# Substitutions in a nanobody designed against a cytokinin phosphoribohydrolase

The target is cytokinin riboside 5'-monophosphate phosphoribohydrolase from a Rhodothermales bacterium.

Target sequence: MKEVAVYCASASDLAESYRQEARDLGVGLAASGLALVYGGGNVGLMGEIARSVHERGGYVAGYIPERLMAIEGRAYDVADELIVTQTMQERKRSIFGRADAFVVLAGGLGTLEEFLEVATLRKLGYHDKPIILINTGGFYNRLLDFFAHTETEGFSPSLEGLYAVVPDAARAVELLQSALFQADSPVSP

Starting nanobody, numbered sequentially along the chain: QVQLVESGGGLVRTGGSLRLSCAASGSFSSILIAKWYRQAPGLQREWIATIGITGFASYASSVEGRFTGSRENEETVYLYLNNLEPEDTAVYYCEVKLIGGFGSYWGQGTQVTVSS

Modelled complex:
């Protein structure tokens, strides 16, 4: 079974469009026979995607820090696997090592840290796994412009081929299926 | 299949203007980022402009104030070349990264020739 890491916000009370996108991704992963690997949380978009995967009979593996495991209601206790880690670094390393692909939903600093780590590691040749950024409602537009700015100012080499930007979960799932179950890229020279 | 078409080049006199166009079509044709380059005979390819997803644009110092990049829509970007000089004579290329996929694409180039 191929396994997809999903990085996303744990914040509560996000707009419905972000919550719906997380649910749509969970449905798409389950329907495609792709396991969810994630931060093990029960709140925010983490909870939304985990429940959505399970509602469609999918597999959920969570990596949760010891501190959060101890807080009532924070862990997704009904995950098929729930692995307790001692540090956030161990959590990130474990998710990275296990996943066959990475998908990034809307989020804040923690989500961006995770995205930048896997993108940097791919750039440096540590892995060739697909990285997909879901740009729900243009959420990441300003970040994407800033990346372009870093290239023009000479701080970053070309980021071409390091990640894909998609408008929604449906497109992300299509791209995952192509990248994980087919030999050929959908891009033609 | 994605196809990228550059157009708008031609012969103009010093002080003239041209509008270059870079249009993507096919599957996954929405442009995330477009970059314009040029290459004069015997010289290395020079980056000249970048147009981001919101339409924000950056320019090389050699063309800033004279060239303007913009988006027409999700699939097409323009580069307006104003106050052209003979030193601007080159083949102009666009490179785009598209939404919905991993790759980037290059056009085949459009010739701009500025006569005195």
């Amino acid at each position: 079974m191929k396994e997809v890491a999903v990085y996303c916000a744990s914040a509560s009370d996000l707009a419905e469009s972000y919550r719906q996108e997380a649910r749509d991704l969970g449905v798409g992963l389950a329907a495609s026979g792709l396991a969810l690997v994630y931060g093990g949380g029960n709140v925010g978009l983490m909870g939304e995607i985990a429940r959505s995967v399970h509602e469609r009979g999918g597999y959920v593996a969570g990596y949760i820090p010891e501190r959060l495991m101890a807080i009532e209601g924070r862990a997704y206790d009904v995950a098929d696997e729930l692995i307790v880690t001692q540090t956030m670094q161990e959590r990130k390393r474990s998710i990275f090592g296990r996943a066959d692909a990475f998908v990034v939903l809307a989020g804040g600093l923690g989500t961006l840290e995770e995205f930048l780590e896997v993108a940097t590691l791919r750039k440096l040749g540590y892995h060739d796994k697909p990285i997909i950024l879901i740009n729900t409602g243009g959420f990441y537009n300003r970040l994407l412009d800033f990346f372009a700015h870093t290239e023009t100012e000479g701080f970053s080499p070309s980021l071409e081929g390091l990640y894909a930007v998609v408008p929604d979960a449906a497109r992300a799932v299509e791209l995952l299926q192509s990248a994980l179950f087919q030999a050929d890229s959908p891009v033609s020279p | 299949q994605v196809q990228l078409v550059e157009s708008g080049g031609g012969l103009v006199r010093t002080g003239g203007s041209l509008r270059l166009s870079c249009a993507a079509s096919g599957s996954f044709s929405s442009i995330l980022i477009a970059k314009w380059y040029r290459q004069a005979p015997g010289l290395q390819r020079e980056w000249i402009a970048t147009i981001g997803i919101t339409g924000f644009a950056s320019y090389a110092s050699s063309v800033e104030g004279r060239f303007t990049g913009s988006r027409e829509n999700e699939e097409t970007v323009y580069l307006y070349l104003n106050n052209l000089e003979p030193e601007d004579t080159a083949v102009y290329y666009c490179e785009v990264k598209l939404i919905g996929g991993f790759g980037s694409y290059w056009g085949q180039g459009t010739q701009v020739t500025v006569s005195s």

Every structure and every change in binding described here is a computational prediction, and none has been checked by measurement.

1. Would F102M and G103L, both in CDR3, leave the nanobody binding any differently from the starting design? Yes, more weakly, by prediction. The binder's F102 lies against target residues P130, Y163, A164 and L175, and its backbone hydrogen-bonds to that of G161. Methionine loses L175 and the backbone bond, while L103 makes no lasting contact where glycine grazed the target's V187. The binder's I99 picks up target V165 and P167, apparently without compensating. Losing the ring is a plausible cause, though the substitutions cannot be separated here. The starting design remains the running best.

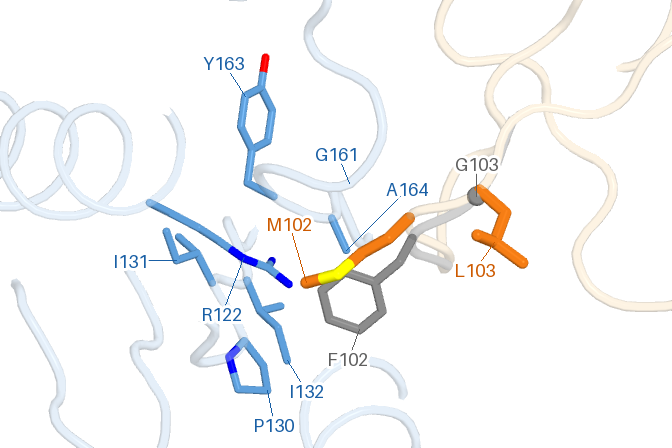
F102M and G103L near target P130, Y163 and A164, with old side chains in gray, new ones in orange and target residues in blue. Throughout, dashed lines are the polar contacts of just the one model drawn; the text follows the consensus of the predictions, so the two can differ.

2. Does F102L on its own weaken binding? Yes, it is predicted to. Leucine touches the target's A164 and V187 but gives up P130, Y163, L175 and the backbone bond to G161. Since leucine is also hydrophobic, this patch seems to need the reach and broad face of a ring as well. The substitution is dropped.

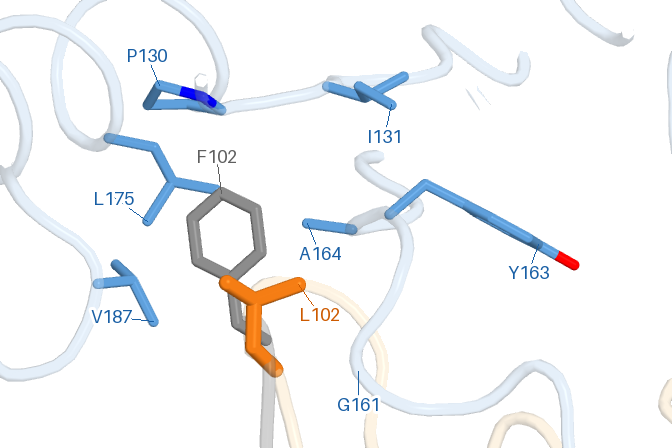
F102L among target P130, Y163, A164, L175 and V187.

3. Do F28Y in CDR1 and F102N improve the fit with the target? No, predicted binding worsens. Y28 still rests on the target's R171 and adds a hydrogen bond to it, and the binder's I99 gains target P167. The small, polar N102, however, holds no stable contact with the patch that phenylalanine covered. That loss probably dominates, leaving the value of F28Y unknown. Neither substitution is kept.

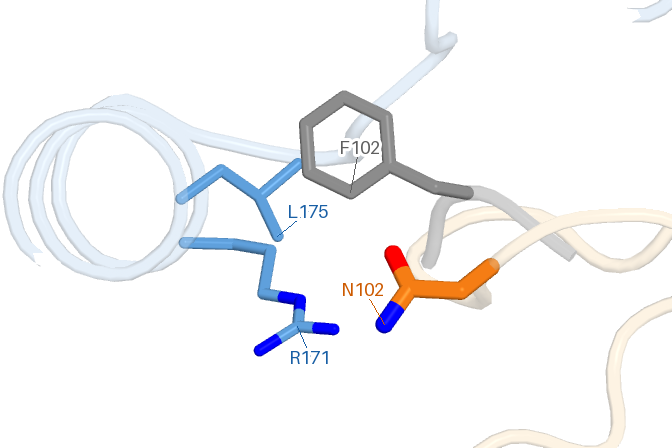
F102N, with the old binder laid onto the new pose and target R171 and L175 drawn.

4. Would F56R in CDR2 change how strongly the nanobody binds? No, the prediction is essentially the same. Phenylalanine only brushes the target's D145, and so does arginine. A positive charge near an aspartate might suggest a salt bridge, but none appears in the model. The running best keeps F56.

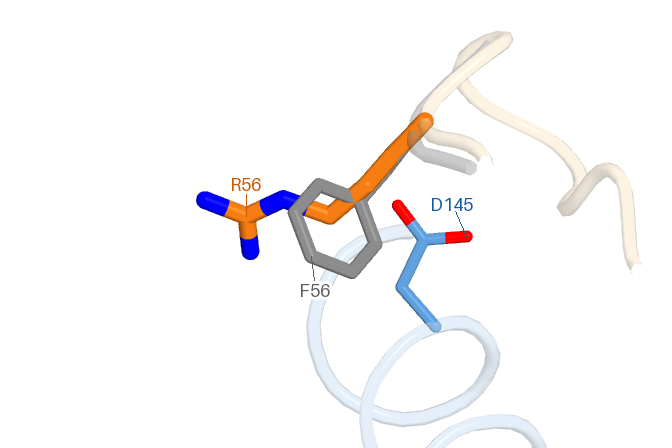
F56R beside target D145.

5. Does S58D in CDR2 weaken binding? No, it is predicted to strengthen it. Serine simply sits against T152 on a target helix. Aspartate keeps that contact and forms hydrogen bonds with H149 and T152, whose side chains can both donate to a carboxylate. Nearby, the binder's F56 settles onto target D145, while its I53 loses target L144. The new hydrogen bonds are the likeliest source of the gain, and S58D enters the running best.

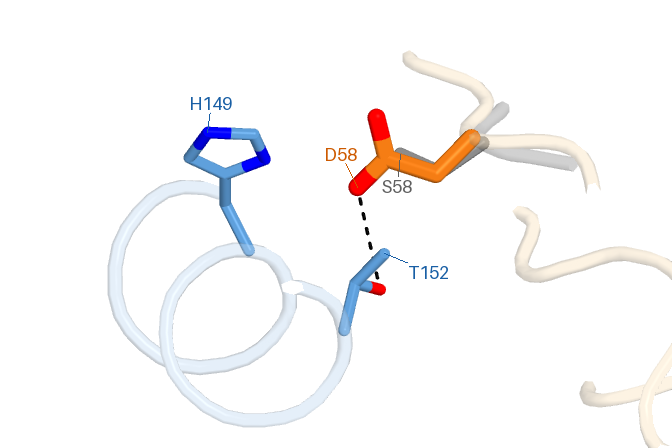
S58D beside target H149 and T152.

6. Does G100L in CDR3 make the interface more complementary? No, computed binding is far worse. The backbone of the binder's G100 hydrogen-bonds to the backbone of V165, in a target strand, and also to R171. Leucine loses these bonds and only skims V165 and L175. The whole pose shifts, and the binder's L32 leaves target L144. Glycine probably permits a close approach or a backbone shape that a side chain prevents, and it stays.

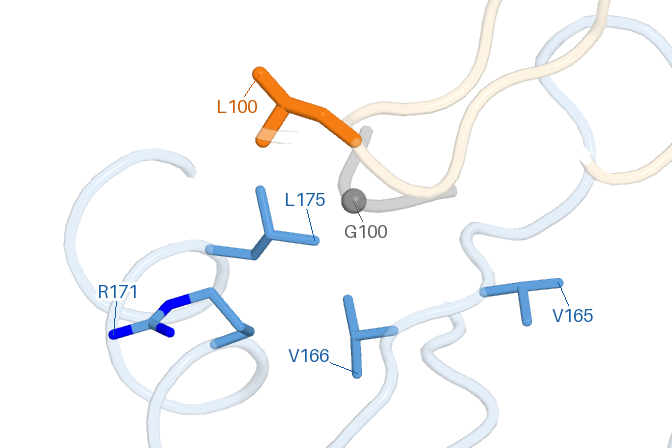
G100L near target V165, V166, R171 and L175.

7. Would F102W leave the nanobody binding any differently from the running best? Yes, more strongly, according to the prediction. In the running best, F102 contacts the target's P130, I132, Y163, A164 and L175. Tryptophan retains all of these and extends to I131 and V187. Its larger ring system appears to cover this mostly hydrophobic patch more fully, which fits the losses seen with smaller side chains. F102W joins S58D in the running best.

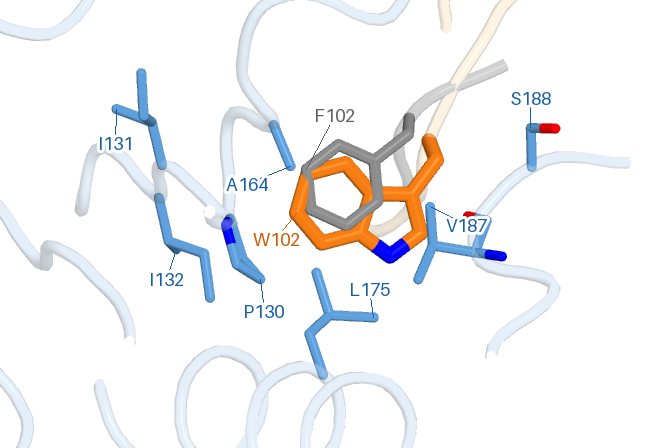
F102W among target P130, I131, I132, A164, L175 and V187.

8. Do T54N in CDR2 and Y105F in CDR3 weaken binding? Yes, the predicted loss is large. The binder's T54 nestles against target N141 and D145, hydrogen-bonding to D145 through its side chain and backbone, whereas Y105 has no regular partner on the target. The variant cannot be placed on the target with confidence, so its contacts are unknown. Disruption at position 54 is the more natural suspect, but this trial does not isolate it. Both substitutions are discarded.

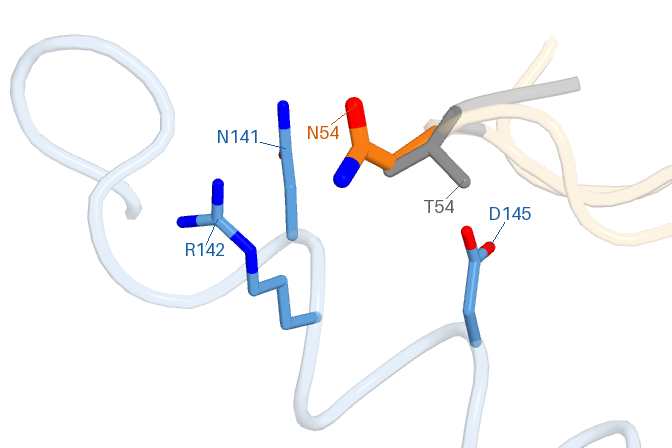
T54N with target N141, R142 and D145.

9. Does Y105P improve the fit at the interface? No, binding is expected to worsen. Neither tyrosine nor proline touches the target consistently. Elsewhere, the binder's K35 gains a salt bridge with target E160, its I53 gains target L144 and D145, and its T54 stops packing against D145. These shifts do not readily explain the loss. Proline restricts the backbone and lacks an amide hydrogen, so it may distort the base of CDR3. Y105 is retained.

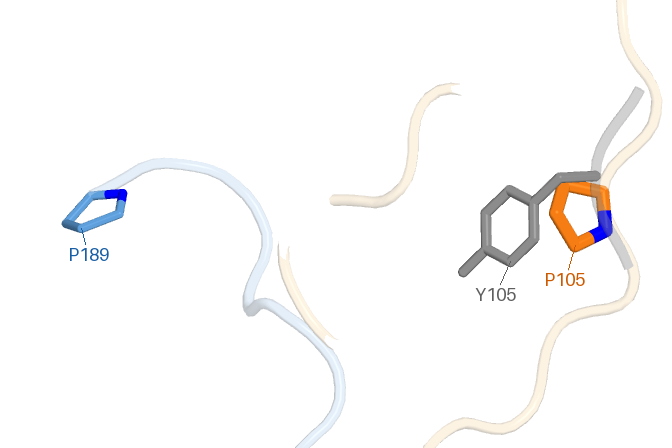
Y105P with target P189.

10. Would G100Q with G103T alter binding relative to the running best? Yes, the prediction is much weaker binding. G100 makes the backbone bonds to target V165 and R171, while G103 only grazes target E160 and P189. With both glycines replaced, the model finds no reliable binding position. This agrees with a need for glycine at position 100, although G103T may contribute. The running best is unchanged.

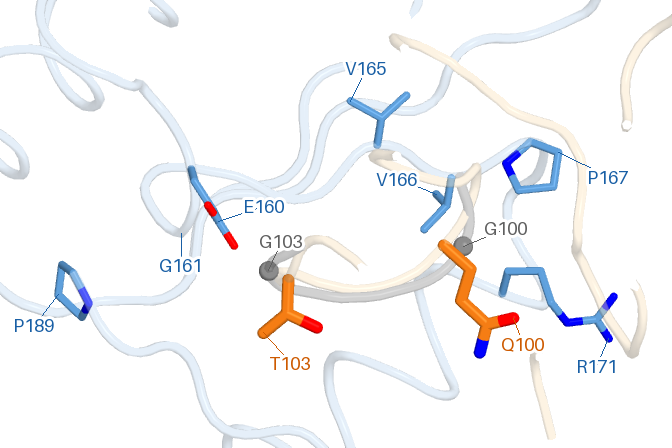
G100Q and G103T with target E160, G161, V165, R171 and P189.

11. Do L32I in CDR1 and D58T weaken binding? Yes, in the model they do. I32 contacts target L144 and V165 just as leucine does, but T58 gives up the hydrogen bonds to target H149 and T152 and hardly reaches T152. The binder's T50 gains a hydrogen bond to T152, and its I53 regains target L144. Meanwhile CDR3 loosens: I99 loses target V166, and G100 and S104 lose their bonds to target R171 and E160. Removing the aspartate is a likely cause, though L32I may share in it. Neither is carried forward.

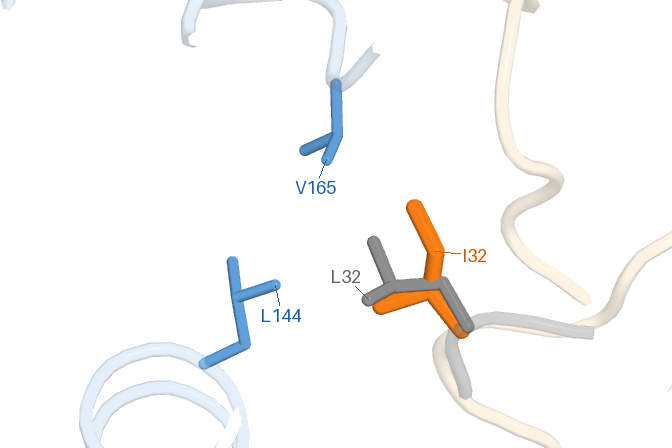
L32I beside target L144 and V165.

12. Does D58N complement the target better? No, predicted binding declines. Asparagine is nearly the same size as aspartate and still lies against the target's T152, but the hydrogen bonds to H149 and T152 disappear. The comparison suggests that the charged carboxylate, a stronger acceptor than an amide, matters more here than shape. D58 stays.

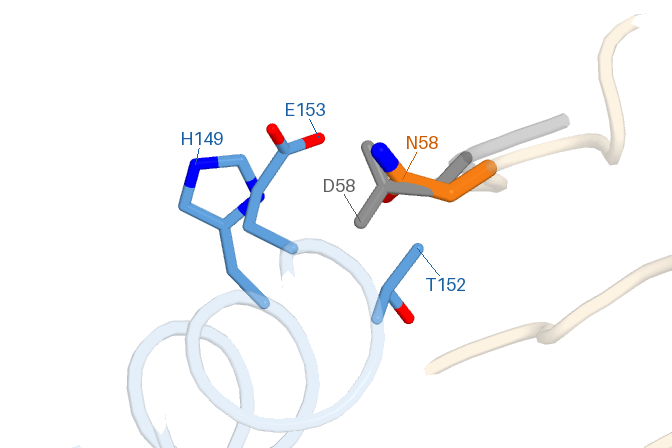
D58N near target H149, T152 and E153.

13. Would Y105Q make any difference to binding? No, essentially none is predicted. Glutamine, like tyrosine, forms no persistent contact with the target. The ring therefore seems dispensable, which supports the idea that proline's effect at this position comes through the backbone. With nothing gained, the running best keeps Y105.

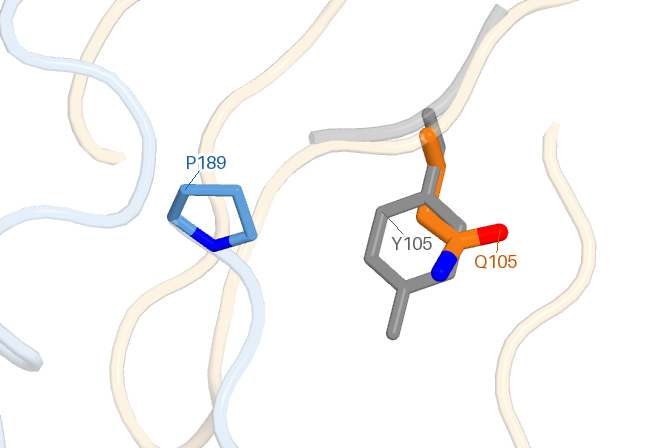
Y105Q with target P189.

14. Does W102M weaken binding? Yes, and the computed drop is large. Methionine keeps the target's Y163 and A164, touches G161 and restores the backbone bond to it, but abandons P130, I131, I132, L175 and V187. The binder's I99 also loses target P167, and its G100 loses the bond to target R171. A slim, flexible chain apparently cannot replace the broad ring, even with a backbone bond recovered. W102 is retained.

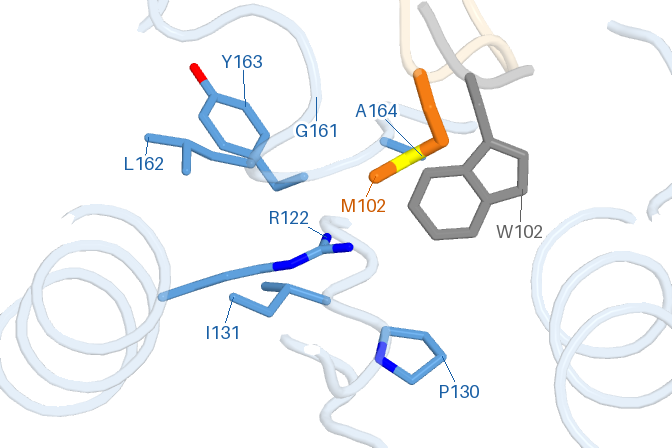
W102M among target P130, I131, G161, Y163 and A164.

15. Do I53V in CDR2 and G100S improve complementarity with the target? No, predicted binding is far worse. V53 preserves isoleucine's contact with target N141 and its backbone bond to D145. S100 preserves the backbone bonds to target V165 and R171, and even adds packing against R171. The contacts thus leave the loss unexplained. Strain from replacing glycine would fit the other trials at position 100, but the shorter side chain at 53 could also matter. Both substitutions are dropped.

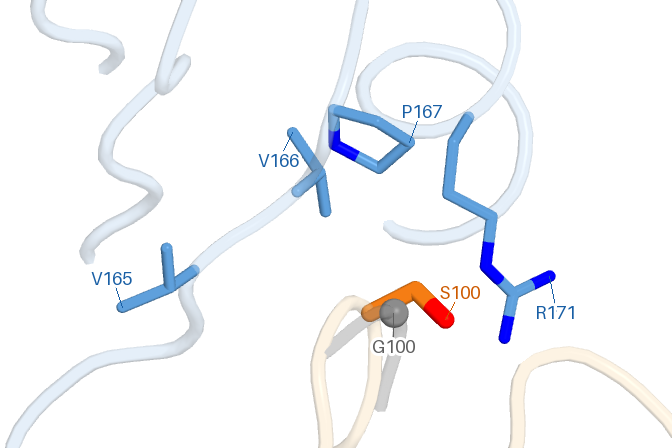
G100S near target V165, V166, P167 and R171.

16. Would D58Y leave the nanobody binding differently from the running best? Yes, more weakly, the model indicates. Tyrosine spreads over the target's A148, H149 and T152, and the binder's I53 regains target L144, but aspartate's hydrogen bonds are gone. At this polar spot, wider packing seems a poor exchange for those bonds. D58 remains.

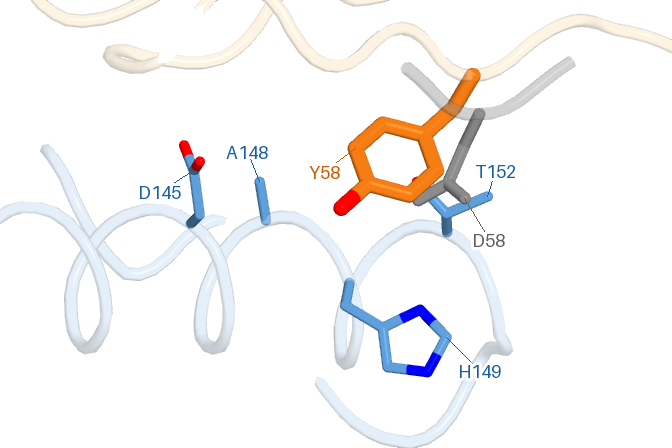
D58Y near target D145, A148, H149 and T152.

17. Do K97R and I99Y, both in CDR3, weaken binding? No, they are predicted to strengthen it. K97 hydrogen-bonds to the backbone of the target's Y163. Arginine keeps that bond, adds one to the Y163 side chain, and lies against Y163 and E160. Y99 keeps isoleucine's contacts with target V166 and P167, reaches V165 and hydrogen-bonds to N135. The binder's I53 regains target L144, while its L32 loses L144, T54 stops packing against target D145, and G100 loses its bond to target R171. Each new side chain combines added packing with a polar contact, so either or both may account for the gain. Both enter the running best.

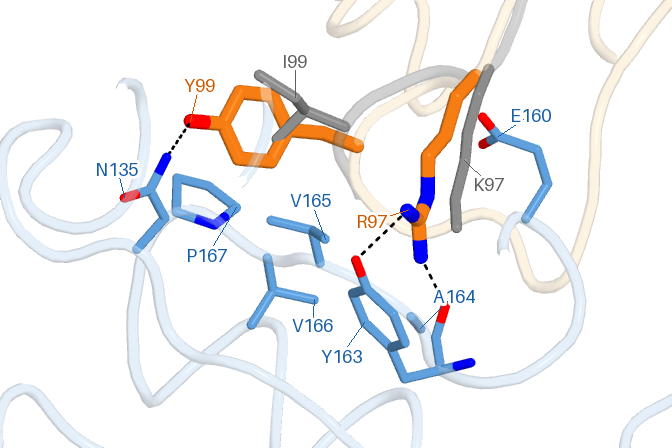
K97R and I99Y with target N135, E160, Y163, V165, V166 and P167.

The best design overall carries S58D, K97R, I99Y and F102W. It has a confidently modelled interface and is predicted to bind far better than the starting nanobody.

Final sequence: QVQLVESGGGLVRTGGSLRLSCAASGSFSSILIAKWYRQAPGLQREWIATIGITGFADYASSVEGRFTGSRENEETVYLYLNNLEPEDTAVYYCEVRLYGGWGSYWGQGTQVTVSS

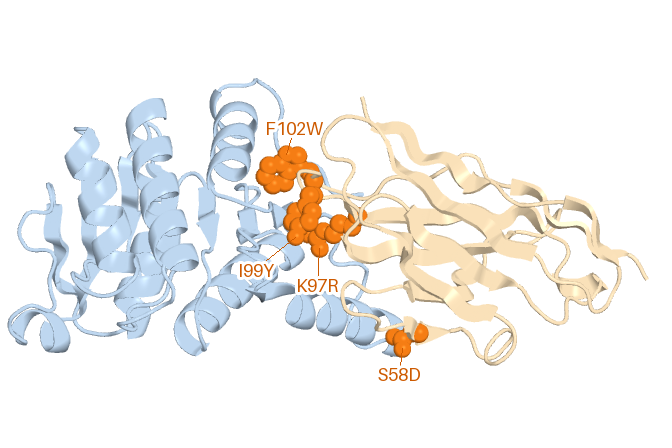
The whole final complex, with the target in pale blue, the binder in pale orange and the side chains that differ from the start as orange spheres.

Against this target, the predictions favor a binder that grips a strand with CDR3 and a helix with CDR2. In CDR3, they favor a large aromatic at position 102, tryptophan above phenylalanine, to cover the target's P130, I132, A164 and L175. They favor glycine at 100, pairing backbone to backbone with target V165. Arginine at 97 and tyrosine at 99 are favored as a pair, adding packing and hydrogen bonds around target Y163 and N135.

On the helix, the predictions favor aspartate at binder position 58 to bond with target H149 and T152. The best design also keeps I53 and T54 against target N141 and D145, and K35 in salt bridges with target E151 and E160, though none of these is varied alone. Positions 56 and 105 appear more tolerant, accepting arginine and glutamine respectively. The predictions argue against smaller, non-aromatic residues at 102, a side chain at 100, neutral replacements for D58 and proline at 105, even when the substitution brings new contacts elsewhere.